Side-chain preferences of a nanobody against a NIPSNAP domain protein

An aspartate on an exposed strand is the most distinctive residue of this site, since both its charge and its backbone are available to a binder. The target is a NIPSNAP domain-containing protein from a Chloroflexota bacterium, possibly a single domain of it, and the binder is a nanobody. All structures and binding changes here come from computation, with no laboratory measurement.

Target sequence: MIWTLAAWAGWRSSQVEAAEGLNMVRHRMHVVAEMGKYREAMAWISEMNAASRKLGLPEATAWSPISGEFNYIILETEYEDLASFDASQNKFQSDPQAMAVFRRGIDWGSHSHWPKDEVLISAPTIA

Starting nanobody: QVQLQESGGGLVQPGGSLRLSCAASGTIYRLYRMGWYRQAPGKERELVASIFSGGAAVYAESVEGRFTISRDNVKNTLYLQMNSLKPEDTAMYYCRDNVYDSWGQGTQVTVSS

A model of the two together, with the target as the first chain:
């Protein structure tokens, strides 16, 4: 159905139709902290992970480029399948305390960069 | 590929209200998170509000309590209800989808007496 959720507009997923529950899902969020706010951003990531842990949800791994932009952070969270991703997002978004933590991200976020989300599914590789 | 088209901008007096709409079309497998951004002349584009597919929303401090973001997942339409408008809200307003990284062409909001 991930595919069929897009079906009337033409289906272009790597899967035709309903995604099998066999594909791992990775949510990748790109954020940039305002100059001077990197420490606040890292503290926020810790609080986000604590909120996820309290809800029994997967925690994110933070990555920073070793070259290029300062204050750039990539957050990656893995899920067993798309259904698990959707359920986890709904649970997080329904929890007022978790959402209060998420909303504080605006306090340190760069106004010159926009958050970007990627929702990726695992692709078959040569066995 | 997602195409976004904003509408609903216009001229309004201080204290007035406007409702912006953003229609999404094209290949729309998942509009996970969408948002409204604005840019006043001579200023940087800034986030106004963001909303997840499940309805949870985030607002810039300058508009919280006055603006409400919402979405209709059946119609693939994003809305911004703007109340108690101030001259400082004058800007070009853009709809954006975070996953496809698509932007609309913008709709002008002008708040003046």
């Amino acid at each position: 159905m991930i595919w069929t959720l897009a079906a009337w507009a033409g289906w272009r997923s790597s899967q035709v139709e309903a995604a099998e529950g066999l594909n791992m899902v990775r949510h990748r969020m790109h954020v940039v902290a305002e100059m001077g706010k990197y420490r606040e951003a890292m503290a926020w990531i810790s609080e986000m992970n604590a909120a996820s842990r309290k809800l029994g949800l997967p925690e994110a791994t933070a990555w920073s480029p070793i070259s290029g932009e300062f204050n750039y952070i990539i957050l990656e969270t893995e899920y067993e399948d798309l259904a698990s991703f959707d359920a986890s997002q709904n649970k997080f978004q329904s929890d007022p305390q978790a959402m209060a933590v998420f909303r504080r991200g605006i306090d340190w976020g760069s106004h010159s960069h926009w958050p970007k989300d990627e929702v990726l599914i695992s692709a078959p590789t040569i066995a | 590929q997602v195409q976004l088209q904003e509408s609903g901008g216009g001229l309004v007096q201080p204290g007035g209200s406007l409702r912006l709409s953003c229609a999404a079309s094209g290949t729309i497998y998942r509009l996970y998170r969408m948002g409204w951004y604005r840019q006043a002349p001579g200023k940087e584009r800034e986030l106004v509000a963001s909303i997840f597919s499940g309805g949870a929303a985030v607002y810039a401090e300058s508009v919280e309590g006055r603006f409400t973001i919402s979405r209709d997942n059946v119609k693939n339409t994003l809305y911004l209800q703007m109340n108690s408008l101030k001259p400082e809200d004058t800007a070009m307003y853009y709809c954006r989808d975070n996953v496809y990284d698509s932007w609309g062409q913008g709709t002008q909001v002008t708040v003046s007496s």

Numbering is sequential along each chain, not by an antibody scheme. The starting nanobody meets the target's strand residue D117 with CDR1 and CDR3, its helical Q93, M99, F102 and R103 with CDR2, and its loop residue W114 with framework aromatics. Changed positions always belong to the binder, and the residues they touch to the target. Each mutant is made from the baseline, the best design so far.

The first mutant changes Y to E at position 32 and R to Y at 33, in CDR1. Y32 rests against H27, F85, Q89 and D117 and hydrogen-bonds to Q89, while R33 forms a salt bridge with D117. Predicted affinity is lower than the baseline's. No reliable pose emerges, plausibly because an acid replaces a ring beside D117 just as the compensating positive charge disappears.

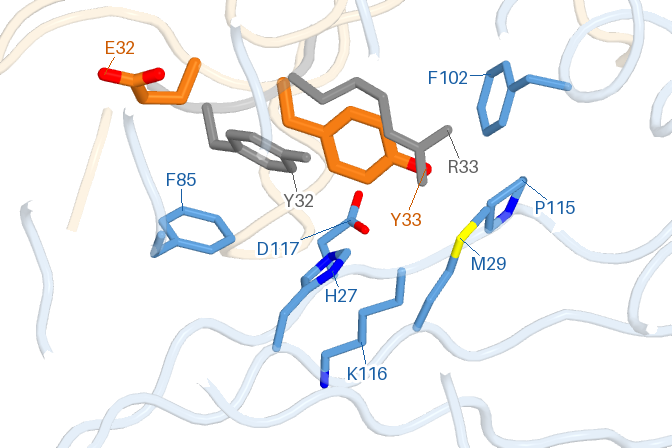
Y to E at 32 and R to Y at 33, overlaid on the baseline pose near target H27, F85 and D117, with old side chains gray, new ones orange and target residues blue. Each close-up shows one of several predicted models, with close polar atoms joined by dashes; the description keeps to bonds found in a majority of the models.

Next come R to S at position 30 in CDR1, and A to G at 56 and V to L at 58 in CDR2. R30 pairs with D86, A56 touches Q93 and M99, and V58 lies against F102, R103 and I106. In silico, this looks like a downgrade. The binder is not placed with confidence; the missing charge pair or leucine's different branching could be responsible.

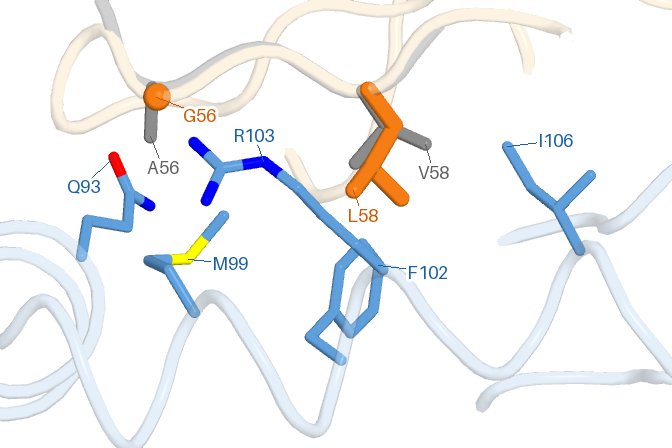
V to L at 58 and A to G at 56, overlaid on the baseline pose near target Q93, F102 and I106.

The binder is then changed by A to V at position 57 in CDR2, with N to E at 98 and V to H at 99 in CDR3. The A57 backbone hydrogen-bonds to R103, N98 bonds to D117 and the P115 backbone, and V99 grazes D117. What follows for predicted binding is impairment. The pose is uncertain, and repulsion between E98 and D117 is one possible cause.

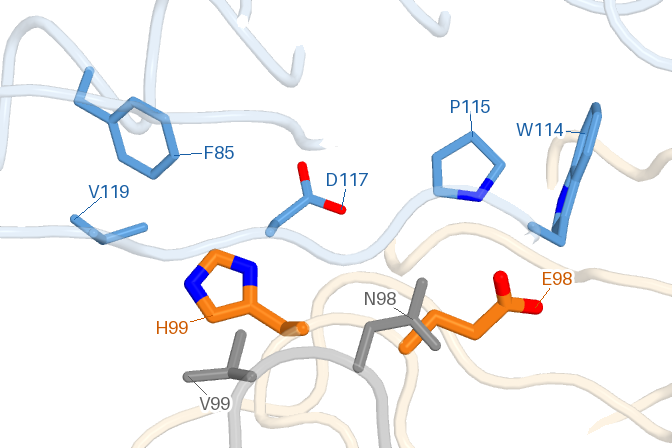
N to E at 98 and V to H at 99, with target P115, D117 and V119.

Another CDR2 mutant carries G to S at position 54, V to A at 58 and Y to K at 59. G54 and Y59 only brush Q93 and I106 respectively, whereas V58 sits on the F102 patch. Computed affinity falls below the baseline's, with no dependable pose. Alanine may be too small to cover that largely hydrophobic surface.

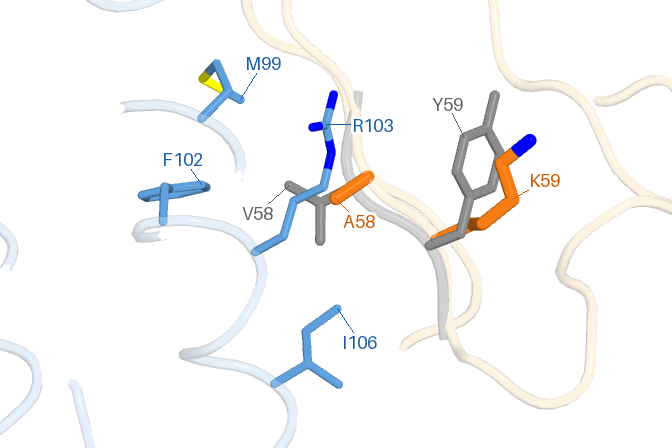
V to A at 58 and Y to K at 59, overlaid on the baseline pose near target F102, R103 and I106.

Two leucines follow: F to L at position 52 in CDR2 and R to L at 96 in CDR3. F52 contacts Q93 and F102, and R96 lies on W114 while hydrogen-bonding to the P115 backbone. The calculation suggests a step down and settles on no pose. Leucine offers neither a flat ring nor a side-chain hydrogen bond, and either loss may matter.

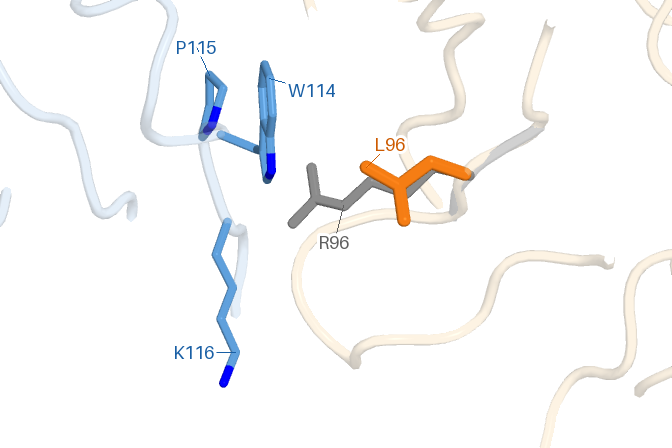
R to L at 96, overlaid on the baseline pose near target W114, P115 and K116.

The next mutant combines A to G at position 56, N to S at 98 and V to T at 99. The old residues touch Q93 and M99, bond to P115 and D117, and skim D117, respectively. A large enhancement of binding is predicted, and all three changes enter the baseline. S98 gives up P115 but keeps its hydrogen bonds to D117, including the backbone pairing, while T99 remains marginal. The backbones of G54, G55 and G56 now bond to Q93, and that of Y59 to R103. Removing a methyl group may let CDR2 settle closer to the helices, although G56 also appeared in an earlier, weaker mutant and no single change can be credited.

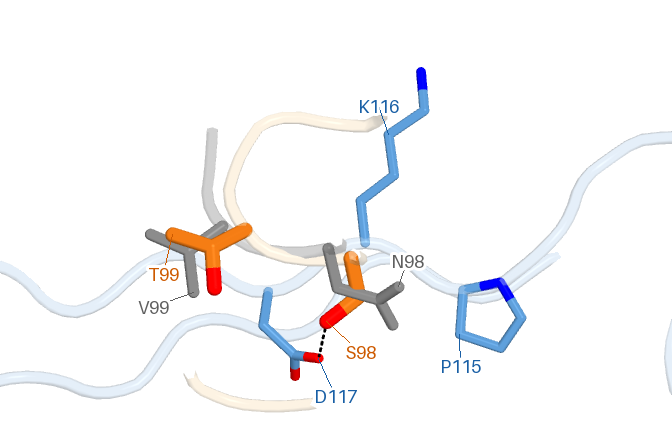
N to S at 98 and V to T at 99, with target P115, K116 and D117.

From this baseline, S to N at position 98 and T to L at 99 alter the residue bonded to D117 and its lightly touching neighbour. Predicted affinity is much lower, and no trustworthy pose remains. Because the starting design accommodates N98, leucine or the combination is more suspect than asparagine alone.

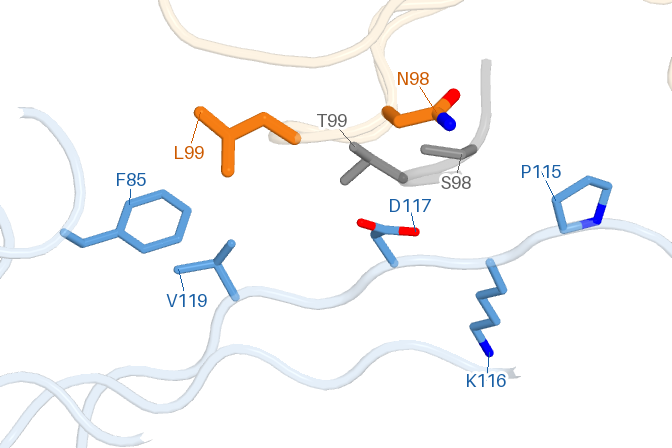
S to N at 98 and T to L at 99, with target P115, D117 and V119.

F to R at position 52 is paired with D to V at 101 in CDR3. F52 now spans Q93, M99 and F102, and D101 forms a salt bridge with K116. In silico, this looks like a major downgrade, without a credible pose. It probably costs both to put a charge on a hydrophobic patch and to remove one from a salt bridge.

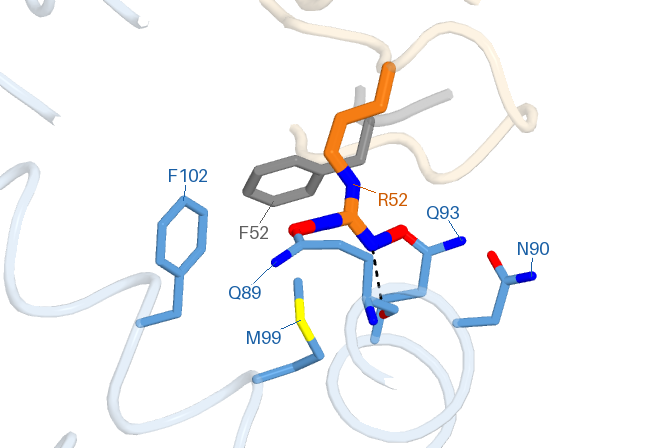
F to R at 52, with target Q93, M99 and F102.

CDR1 is changed by Y to T at position 29, which touches V16, and Y to D at 32, which fills the space among H27, F85, Q89 and D117. Severe impairment is predicted, and the binder finds no firm placement. As with glutamate, a short acid at 32 would forfeit ring packing and could repel D117.

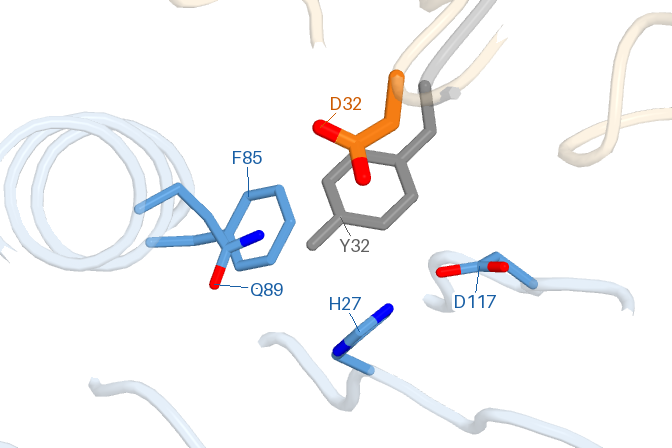
Y to D at 32, with target H27, F85, Q89 and D117.

F to M at position 52 and G to S at 56 affect the ring on M99 and F102 and a backbone bonded to Q93. Modelled affinity is far below the baseline's, and the pose is unresolved. Methionine is hydrophobic but may lack the necessary shape, and serine may crowd the turn.

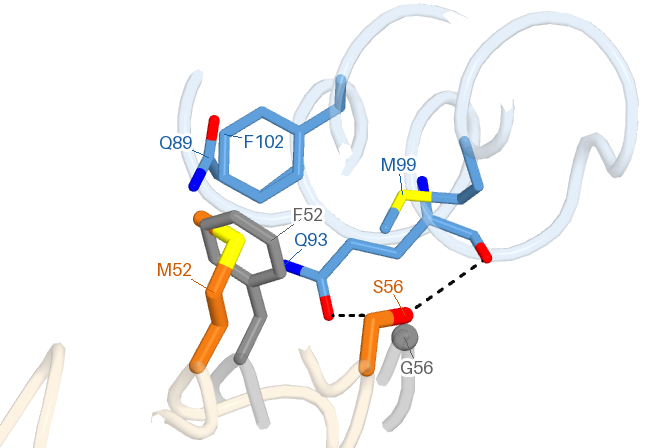
F to M at 52 and G to S at 56, with target Q93, M99 and F102.

A further mutant carries R to V at position 33, V to M at 58 and D to Y at 101. R33 and D101 pair with D117 and K116, and V58 contacts F102 and R103. The computation indicates a steep decline, with no convincing pose. Losing both salt bridges is a plausible cause, which leaves the effect of methionine unclear.

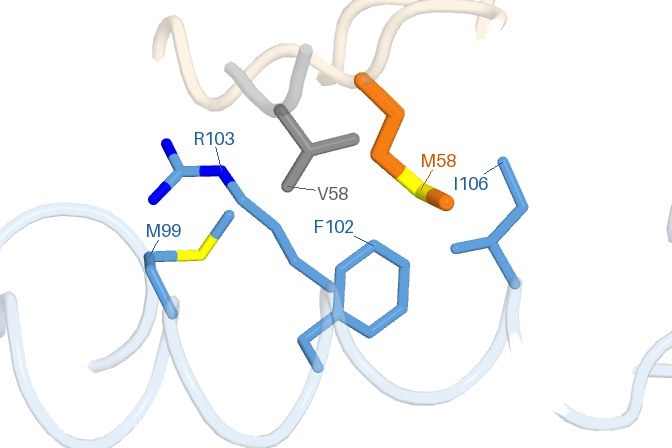
V to M at 58, with target M99, F102, R103 and I106.

The CDR2 turn is changed by F to V at position 52, over Q93, M99 and F102, and G to A at 55, whose backbone bonds to Q93. Binding is expected to suffer greatly. V52 reaches only Q93, A55 scarcely meets it, and G54 also loses its bond to it. Valine appears too short for the hydrophobic patch, and the added methyl may push the turn away.

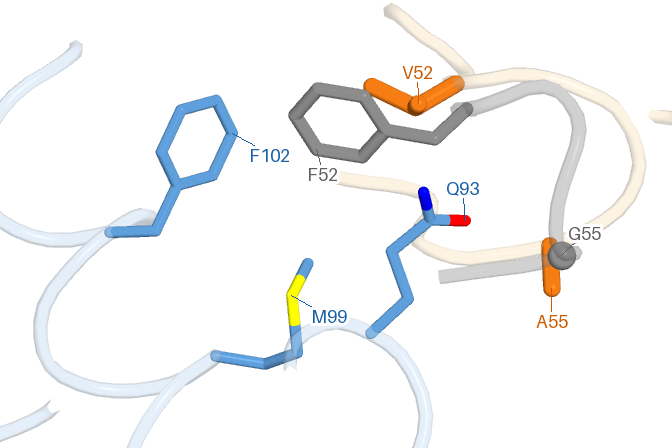
F to V at 52 and G to A at 55, with target Q93, M99 and F102.

Next are I to V at position 28, a CDR1 residue with no stable contact, and V to I at 58, on F102 and R103. Predicted affinity is higher, and both changes are carried forward. V28 still makes no lasting contact, while I58 also reaches I106. Elsewhere, binder Y32 gains V119 and framework E44 bonds to H111, though R30 leaves L82. Isoleucine probably fills the patch better while keeping valine's branching near the backbone, but it is not tested alone.

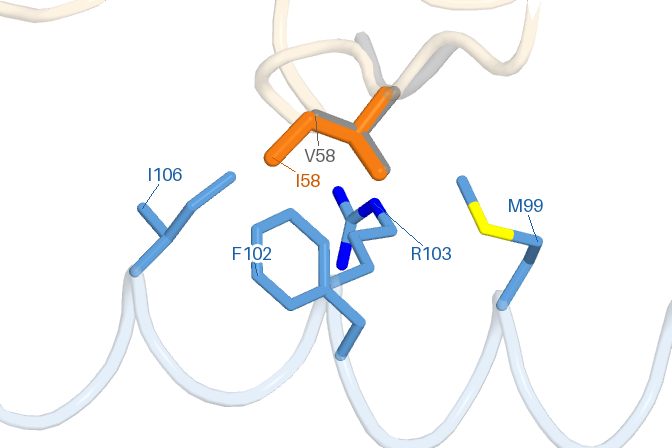
V to I at 58, with target M99, F102, R103 and I106.

G to E at position 54 and G to N at 56 replace a glycine that skims N90 and Q93 and one that bonds to Q93. In silico, this looks like a substantial downgrade, with no assured pose. The turn may lie too close to the helix for such side chains.

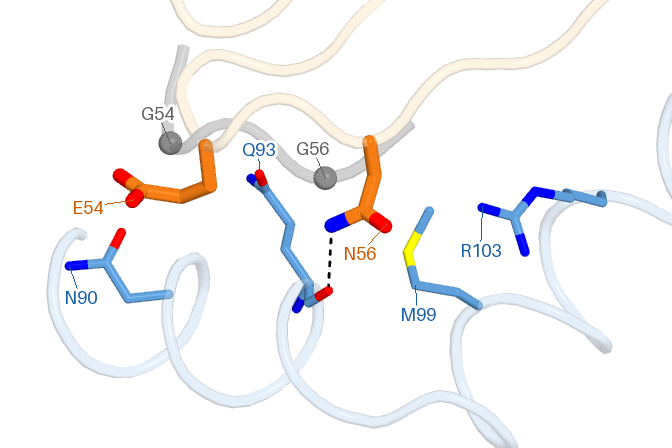
G to E at 54 and G to N at 56, with target N90, Q93 and M99.

The binder is then changed by Y to F at position 32, R to S at 33 and G to A at 56. These residues supply hydrogen bonds to Q89 and Q93 and, through R33, the salt bridge to D117. Marked impairment is predicted, and the pose shifts. F32 has no steady partner, S33 hydrogen-bonds to D117, and A56 touches Q93 and F102. Binder F52 moves from Q93 toward M29, P115 and D117, while its framework loses contacts with H111 and I106. The tyrosine hydroxyl and arginine charge may together hold the binder in register.

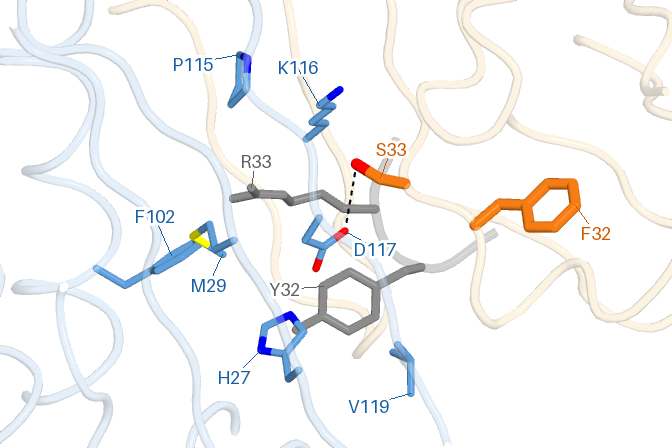
Y to F at 32 and R to S at 33, with target H27, M29 and D117.

Y to N at position 32, S to H at 98 and D to E at 101 replace the ring beside F85 and Q89, a D117 partner and a K116 contact. Computed affinity is much lower, with no secure pose. Asparagine probably cannot reproduce the ring's packing, and histidine may crowd the strand.

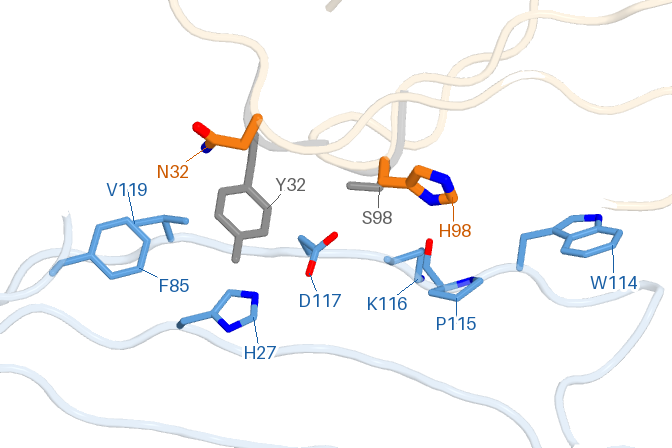
Y to N at 32 and S to H at 98, overlaid on the baseline pose near target F85, K116 and D117.

Y to R at position 29 in CDR1 and S to R at 53 in CDR2 involve residues with no persistent contact in the current baseline. The prediction is an upgrade, and both are kept. R29 stays clear of the target and R53 only grazes D86, while binder R30 regains L82 and R33 gains F102. Added positive charge near D86 may help, but the contacts do not clearly explain the gain.

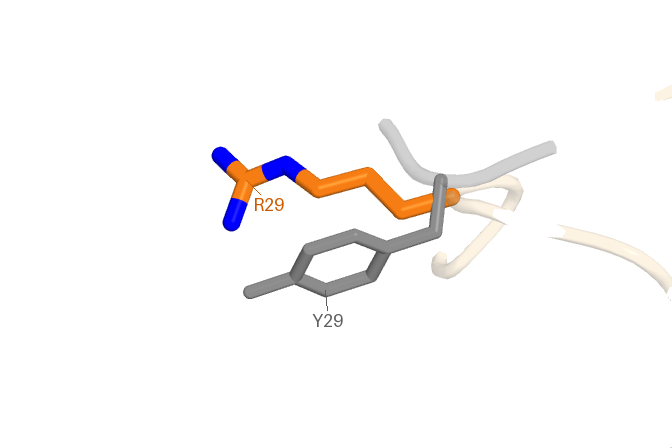
Y to R at 29, with no target residue near enough to be drawn.

This mutant is the best design overall, with a confidently modelled interface and much better predicted binding than the start. It carries V28, R29, R53, G56, I58, S98 and T99.

Final nanobody: QVQLQESGGGLVQPGGSLRLSCAASGTVRRLYRMGWYRQAPGKERELVASIFRGGGAIYAESVEGRFTISRDNVKNTLYLQMNSLKPEDTAMYYCRDSTYDSWGQGTQVTVSS

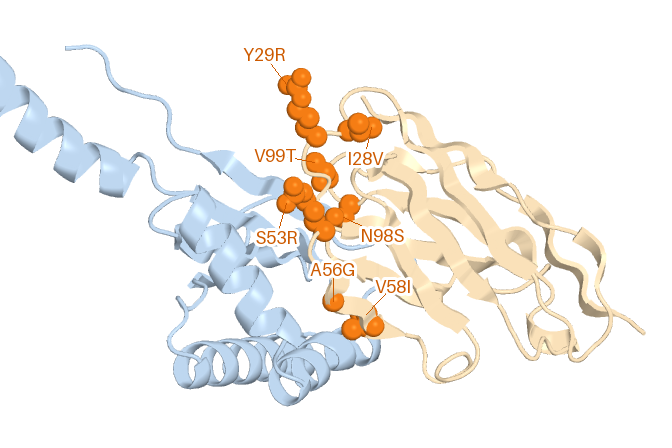
The final complex, with the target pale blue, the binder pale orange and side chains that differ from the start as orange spheres.

The predictions favor a binder that meets target D117 with an arginine at position 33 and a small hydrogen-bonding residue at 98, whose backbone pairs with the strand. Position 32 suits tyrosine, covering target H27 and F85 and bonding to Q89. The target's helical patch of M99, F102 and I106 suits phenylalanine at 52 and isoleucine at 58, with glycines at 54 to 56 bringing the backbone close to Q93. Around this core, binder R30 pairs with target D86, E64 with R103, and D101 lies against K116, while binder Y37, R96 and W103 surround target W114. Since every mutant combines changes, the warnings are inferences: the predictions disfavor acids near D117, loss of the rings at 32 and 52, bulk in the CDR2 turn or at 98 and 99, and removal of the arginines that face the target's aspartates.